# Tuning a minibinder against a HEAT repeat protein

Our target is a HEAT repeat domain-containing protein from Planctopirus.

Target sequence: MTNDNSFDTKEFCLRNISRILLLLVLFTGCVRQEPAPVAGTTELSGRLEAALAMKDGTAKHNTLVKLAENAAQAGDGEVVLNAIAAVDTGTARDNTCAICSLVLAKHGKTSEATAVAKKIENETQRNNTLTQIATGGTN

Starting binder: SLEGYTLLINFFYDDGSVLYIYEKDGKVYAMLFDADGNLIAVEVYPDAEEFTYEDIMEANRRGEAELERRAQ

The two are predicted to dock like this:
């Protein structure tokens, strides 16, 4: 008799480990072999203009969040701040601020990273994010 | 860090759930807790040196997807 068919703690752990392995395979197999387009300042500013012109709703929100993430990866704190300013306040905006600020800090854009982190409304998340910036993102 | 765990980032969600991403012993642990504090999902990245900010963004999106799945 085995207990491995149970949906309790044991099955969740095995399922989650499988998801992590699948995620790693998809991530390495789908993206890392192809050169990613490098977004320039003019391209990002144009994409921001297009996103701001979208009809209010979920699609505009998702587009602005993705644009902020892309801009952070390009080290463009100005587009990050402008995109975030157009996102309605809430947990998704705070999460976007948290990741964008840490990515900007990795690019050496510490002042811009701090400005983004200060936009986080949740006090605990804001303090955690500012701590990561202040400590350089490690112990 | 306590017991070698280092908090890398956390994400909060509208339903009160929280995703914590920790590093320990060269691995990364993305741990999703519901609003009652119950651990509902764990993702383990076996090599922290290969863990990127793109992985953090994806872990956040997978956390949102898991919460949406559980709400349906």
């Amino acid at each position: 008799m085995t207990n491995d068919n149970s949906f309790d703690t044991k099955e969740f752990c095995l399922r989650n480990i499988s998801r992590i392995l699948l995620l790693l395979v998809l991530f390495t197999g789908c993206v890392r072999q192809e050169p990613a387009p490098v977004a320039g300042t003019t391209e990002l500013s144009g994409r921001l203009e297009a996103a701001l012109a979208m009809k209010d709703g979920t699609a505009k929100h998702n587009t602005l969040v993705k644009l902020a993430e892309n801009a952070a990866q390009a080290g463009d704190g100005e587009v990050v701040l402008n995109a975030i300013a157009a996102v309605d306040t809430g947990t998704a905006r705070d999460n976007t601020c948290a990741i964008c600020s840490l990515v900007l800090a990795k690019h050496g854009k510490t002042s811009e990273a701090t400005a983004v982190a200060k936009k986080i409304e949740n006090e605990t998340q804001r303090n955690n994010t500012l701590t990561q910036i202040a400590t350089g993102g490690t112990n | 860090s306590l017991e070698g765990y280092t908090l890398l980032i956390n994400f909060f969600y509208d339903d009160g759930s929280v995703l914590y991403i920790y590093e320990k012993d060269g691995k990364v642990y993305a741990m999703l807790f519901d609003a009652d504090g119950n651990l509902i999902a764990v993702e383990v990245y076996p090599d922290a040196e290969e863990f990127t900010y793109e992985d953090i963004m994806e872990a956040n999106r997978r956390g949102e997807a898991e919460l949406e799945r559980r709400a349906q």

Every structure and every verdict on binding here comes from computation, not from measurement.

## E43→F/R62→Q

Bearing the E43→F/R62→Q substitutions, the binder is predicted to bind with about unchanged strength. Position 43 is on its fourth strand and position 62 on its helix, and neither keeps up a contact with the target, before or after. The pose moves, but giving up these charges appears to cost little. The starting design remains our best so far, the incumbent.

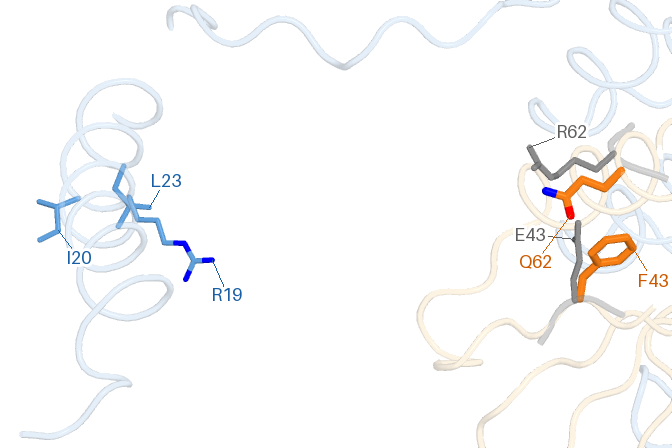
E43→F/R62→Q near target R19, I20 and L23, with old side chains in gray, new ones in orange and target residues in blue. Dashes in these pictures mark polar contacts in a single prediction; a bond that most other predictions lack is treated as absent in the text.

## G63→V

With G63→V, the binder is expected to grip the target better. Yet neither glycine nor valine at this helix position has a lasting contact with the target. The binder sits differently, and perhaps replacing a flexible glycine steadies the helix, but the contacts do not explain the gain. We keep V63, and this mutant becomes the incumbent.

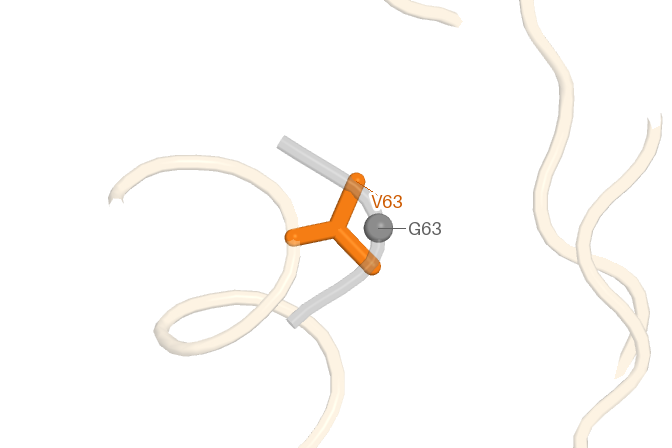
G63→V, with no target residue close enough to be drawn.

## I9→L

I9→L leaves the modelled hold on the target looser than the incumbent's. From the binder's first strand, isoleucine nestles against target A98, I99 and L102, a hydrophobic patch on a helix. Leucine, in a shifted pose, keeps only A98. These side chains are the same size but branch at different carbons, so we can infer that the patch is sensitive to shape as well as greasiness. I9 stays.

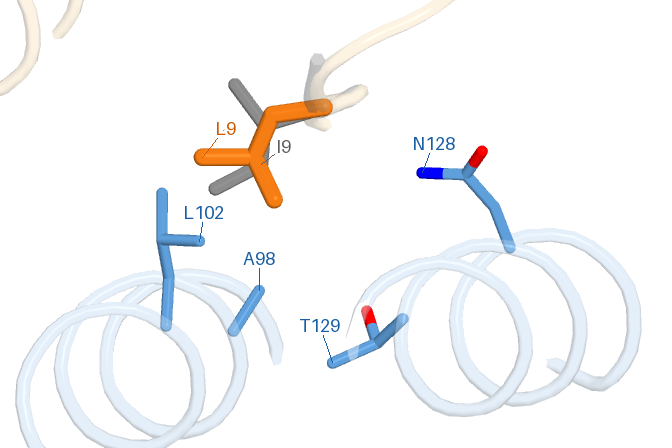
I9→L, with the old binder laid onto the new pose, beside target A98, L102, N128 and T129.

## F11→D

Next is F11→D, and predicted binding deteriorates sharply. In the incumbent, this phenylalanine on the first strand lies against target N95 and I99. The mutant cannot be placed on the target with any confidence, so we have no new contacts to read. Plausibly, a short, charged aspartate both loses the ring's packing and is costly to bury beside I99. We keep F11.

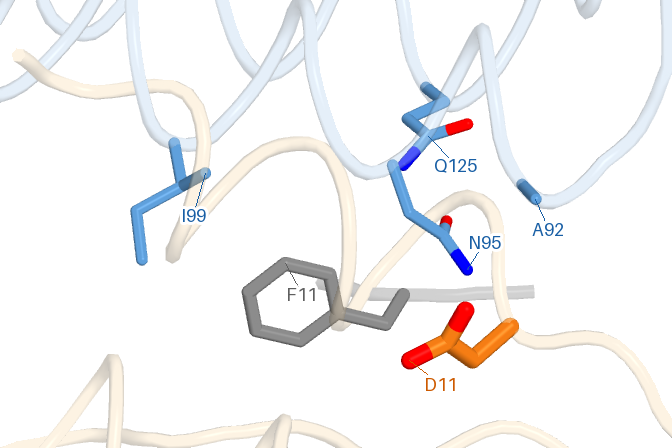
F11→D, with the mutant laid onto the earlier pose, near target A92, N95, I99 and Q125.

## Y13→F/R62→Q

Y13→F/R62→Q likely makes a far looser binder than the incumbent. Y13, on the first strand, only grazes target T91 and N95, and R62 has no stable contact, yet the mutant has no reliable pose. We have already seen R62→Q in a harmless pair, so suspicion falls on position 13, though this mutant alone cannot settle it. Neither substitution is kept.

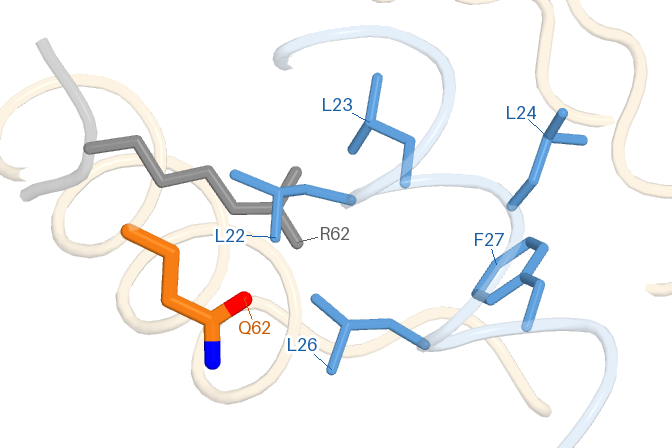
R62→Q near target L22, L23, L24, L26 and F27.

## V42→E

Bearing V42→E, the binder is computed to bind about as strongly as the incumbent. The valine, on the fourth strand, brushes target C13 and I17. The pose shifts, and glutamate makes no consistent contact. If we can swap a hydrophobic side chain for a charged one so cheaply, that light touch probably contributes little. The incumbent stands.

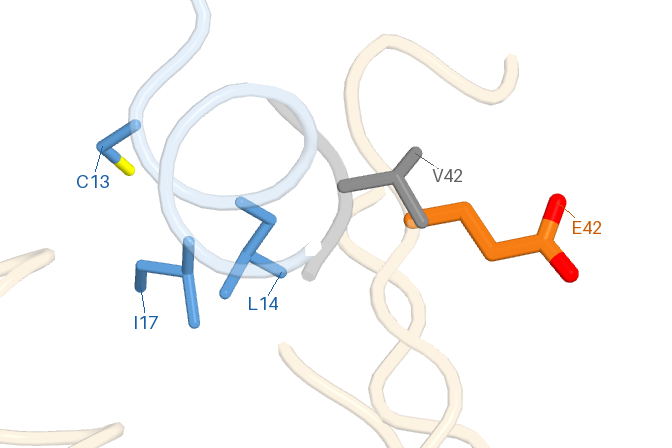
V42→E near target C13, L14 and I17.

## D14→Q/V42→L

With D14→Q/V42→L, the predicted grip is about the same. D14, in the loop after the first strand, hydrogen-bonds to target T91 and rests against it, whereas the longer, neutral glutamine merely skims it. At binder position 42, as the pose adjusts, leucine trades faint contact with target C13 and I17 for faint contact with I20. The bond to T91 therefore looks dispensable, unless the leucine is masking its loss. We carry neither forward.

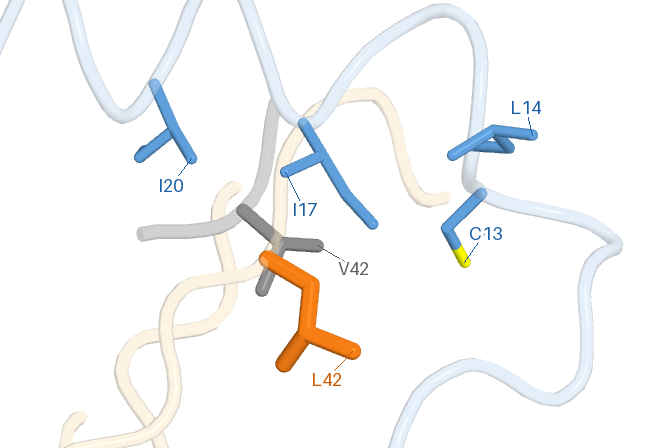
V42→L near target C13, L14, I17 and I20.

## V44→L

V44→L leaves the computed hold about as it was. In the incumbent, this valine on the fourth strand just reaches target L21. Leucine is larger, but the binder repositions and it finds no regular partner. Again the fourth strand seems peripheral, and we stay with valine.

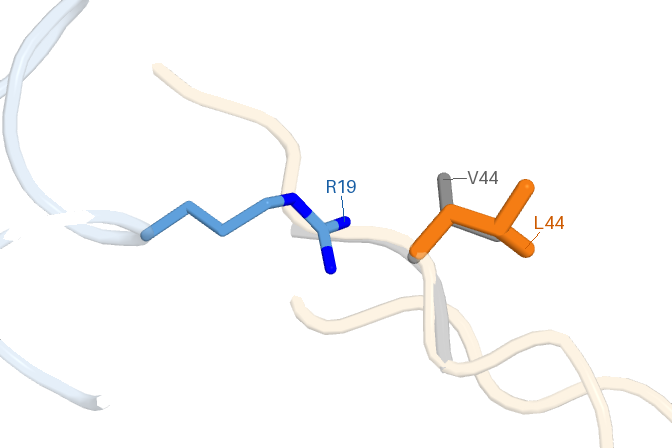
V44→L, with the old binder laid onto the new pose, near target R19.

## Y13→R

For Y13→R, predicted binding falls far below the incumbent's. A long, flexible cation replaces the aromatic ring that sits lightly by target T91 and N95, and no trustworthy pose emerges. Such slight contacts do not account for so large a loss. The tyrosine may help hold the binder's own structure in shape, but that is conjecture. Y13 stays.

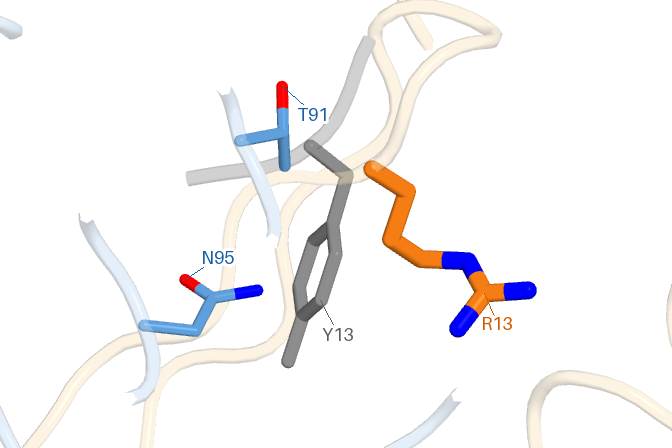
Y13→R near target T91 and N95.

## Y13→F

Y13→F on its own likely makes the binder much looser. Where tyrosine grazes target T91 and N95, phenylalanine leaves us without a dependable pose. So this substitution is enough to produce the loss we saw when it came with R62→Q. All we have removed is a hydroxyl group, which suggests that the ring alone is insufficient, although the target contacts do not tell us what the hydroxyl does. We keep the tyrosine.

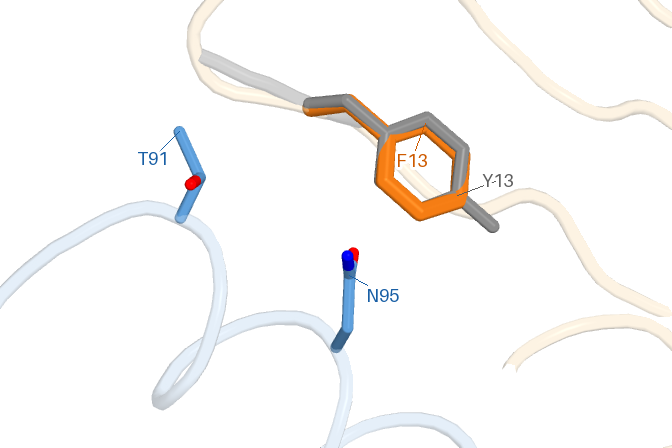
Y13→F, with the mutant laid onto the earlier pose, near target T91 and N95.

## L8→R/Y13→N

Bearing L8→R/Y13→N, the binder is predicted to bind far less strongly. Both positions are on the first strand, where L8 lightly touches target L102 and Q132, and Y13 lightly touches T91 and N95. Once more the pose becomes uncertain. Given the other replacements of Y13, losing the tyrosine could explain everything, so we cannot judge arginine at position 8. The incumbent is retained.

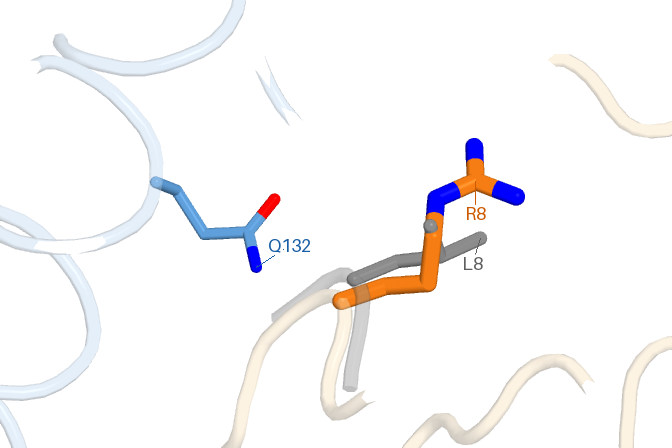
L8→R near target Q132.

## L39→V

With L39→V, the modelled grip is much the same. This leucine is in a binder loop and has no persistent target contact. After a shift in pose, the smaller valine glances off target R15, apparently too lightly to matter. We leave L39 in place.

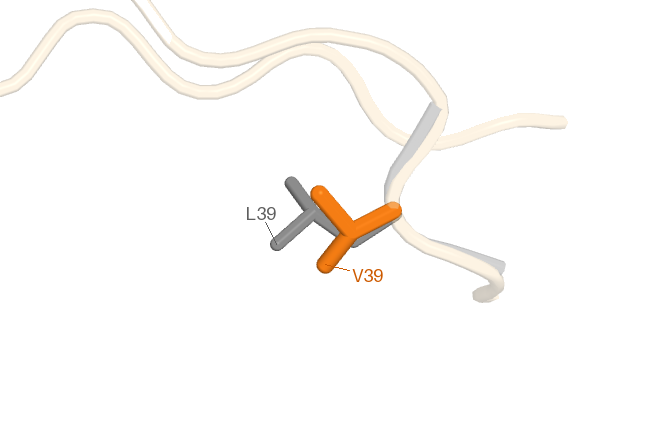
L39→V, with the old binder laid onto the new pose and no target residue close enough to be drawn.

## F12→E/R62→E

F12→E/R62→E leaves the predicted hold looser than the incumbent's. F12, on the first strand, makes a backbone hydrogen bond to target N95 and lays its ring against T124 and Q125. Glutamate keeps the backbone bond and adds a hydrogen bond to target N122, but the packing is gone. In the shifted pose, binder N10 also gains a hydrogen bond to target N128, while position 62 stays out of steady contact.

Notice that new hydrogen bonds do not guarantee a better prediction. The lost ring is the likelier culprit, though we cannot separate it from the charge reversal at 62. Both substitutions are dropped.

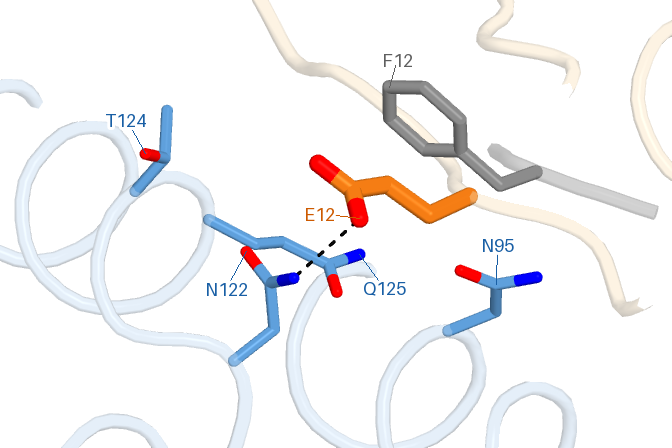
F12→E near target N95, N122, T124 and Q125.

## V42→W/V44→I

For V42→W/V44→I, computed binding persists essentially unchanged. The original valines make only marginal contact, V42 with target C13 and I17, and V44 with L21. The pose changes, and neither replacement settles against the target. Even a tryptophan finds nothing to hold from the fourth strand, so the incumbent stays.

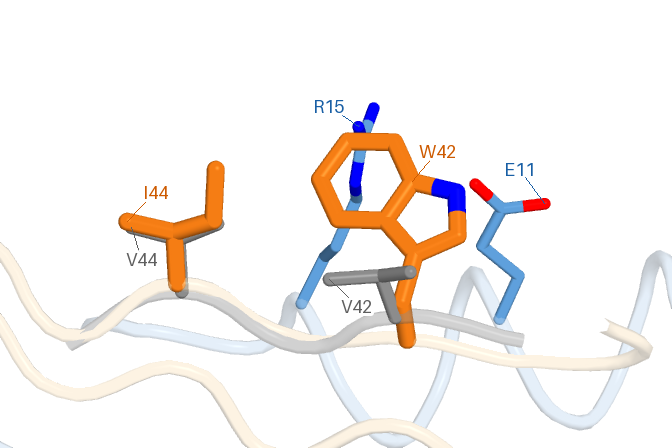
V42→W/V44→I, with the old binder laid onto the new pose, near target E11 and R15.

## N10→A

N10→A likely makes a tighter binder than the incumbent. This asparagine, on the first strand, hydrogen-bonds through its backbone to target Q125 and also leans on that residue. Alanine, in a shifted pose, keeps the backbone bond and gives up the packing. The contacts offer no clear reason for the gain. Asparagine may simply be a poor match here, while the backbone bond needs no particular side chain. A10 joins V63 in the new incumbent.

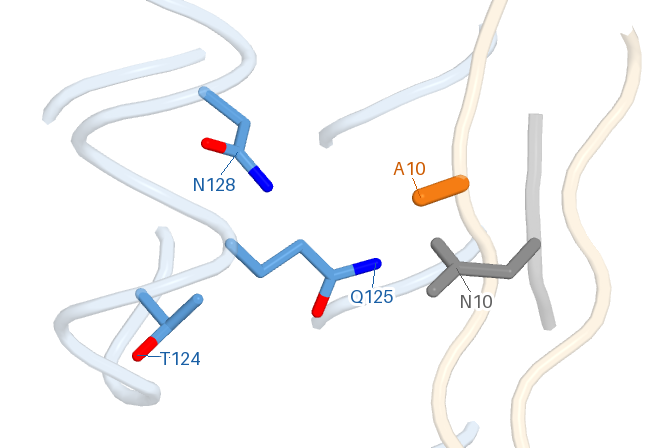
N10→A near target T124, Q125 and N128.

## E50→K/R70→L

Bearing E50→K/R70→L, the binder is expected to bind with about the same strength. E50, in a loop, and R70, late in the helix, have no sustained target contacts. The pose shifts and K50 picks up a backbone hydrogen bond to target R32, while L70 remains unengaged. That bond does not use the lysine's charge, and it brings no evident net benefit. We take neither substitution.

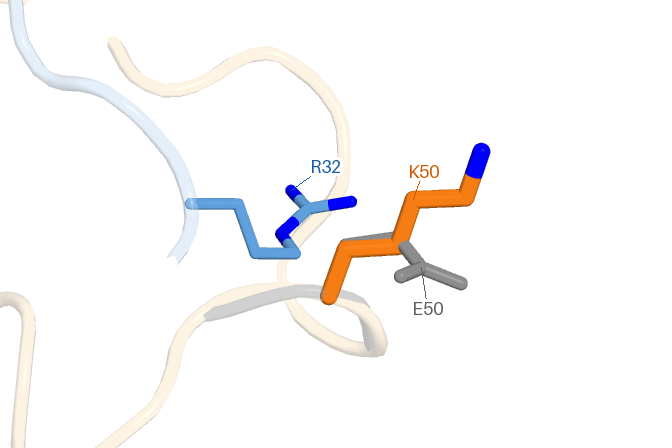
E50→K, with the old binder laid onto the new pose, near target R32.

## F12→L

With F12→L, the predicted grip is far worse. The pose shifts, and leucine preserves the backbone hydrogen bond to target N95 and the packing against Q125, but loses T124. So being hydrophobic is not enough. Taken with the glutamate mutant, this suggests that a broad, flat ring is what spans T124 and Q125, although the contacts alone hardly explain the size of the drop. F12 stays.

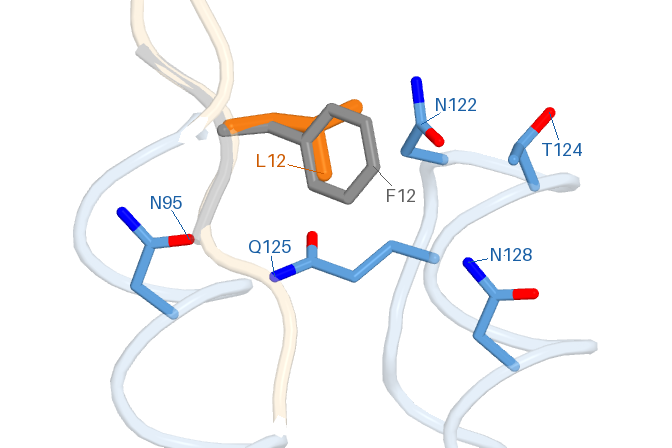
F12→L near target N95, N122, T124, Q125 and N128.

## A10→D/I56→A

A10→D/I56→A leaves the modelled hold far tighter than the incumbent's. Aspartate keeps the backbone hydrogen bond to target Q125, fits against Q125 and N128, and adds a hydrogen bond to N128. A carboxylate is a natural partner for these amide side chains. On the binder's helix, I56 presses against target I99, whereas alanine scarcely reaches it.

The pose shifts too, bringing binder L7 against target N128 and binder Y53 against target L102. Perhaps aspartate anchors the strand while the smaller alanine lets the helix settle differently. Because the substitutions arrive together, the credit belongs to the pair, and we keep both.

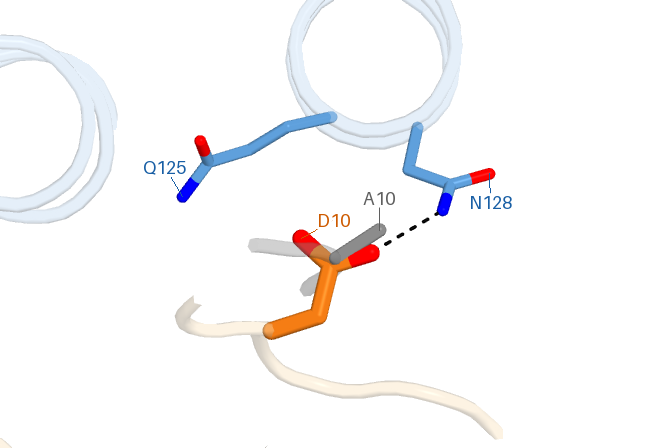
A10→D near target Q125 and N128.

## What this target wants from a binder

Our best design overall carries N10→D/I56→A/G63→V relative to the start. It is predicted to bind far better than the starting design, with a confidently modelled interface.

Final binder: SLEGYTLLIDFFYDDGSVLYIYEKDGKVYAMLFDADGNLIAVEVYPDAEEFTYEDAMEANRRVEAELERRAQ

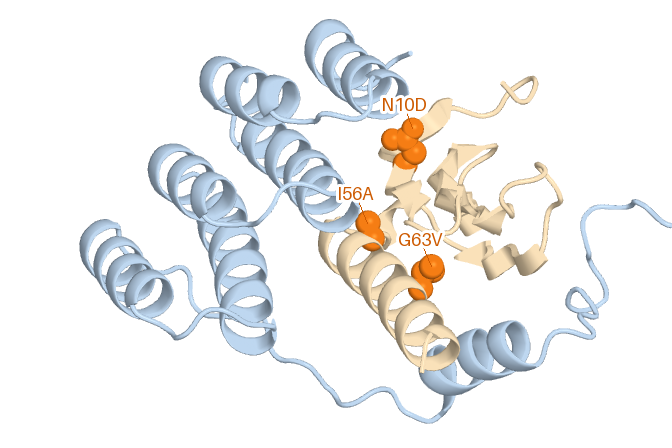
The whole final complex, with the target in pale blue, the binder in pale orange and side chains that differ from the start as orange spheres.

The predictions favor an interface built on the binder's first strand. Its backbone hydrogen-bonds to the target, L7 and L8 to Q132, D10 to Q125 and F12 to N95. Its side chains then supply the fit: a branched isoleucine at 9 for target A98, I99 and L102, and aromatic rings at 11, against N95, and at 12, across T124 and Q125. Tyrosine is favored at 13 despite its slight contact. At 10, alanine improves on asparagine, and aspartate, reaching target N128, does better still when paired with alanine at 56. Just beyond the strand, D14 bonds to target T91 but appears replaceable.

The binder's helix completes the modelled interface. Y53 covers target I99, L102, V103 and K106, and M57 lies against E69, Q73 and I99. R61 forms a salt bridge with target E69, though close to the like charge of K66, and R62 now rests on target L26. Positions 53, 57 and 61 are never varied, so their roles come from the structure alone. Valine is favored over glycine at 63, for reasons the contacts leave open.

The predictions argue against leucine at 9 or 12, aspartate at 11, replacing Y13 and probably glutamate at 12. They show little to gain from the substitutions tried on the fourth strand or at 39, 50 and 70. Above all, they favor keeping the first strand's backbone bonds and the exact shapes of its isoleucine and aromatic side chains.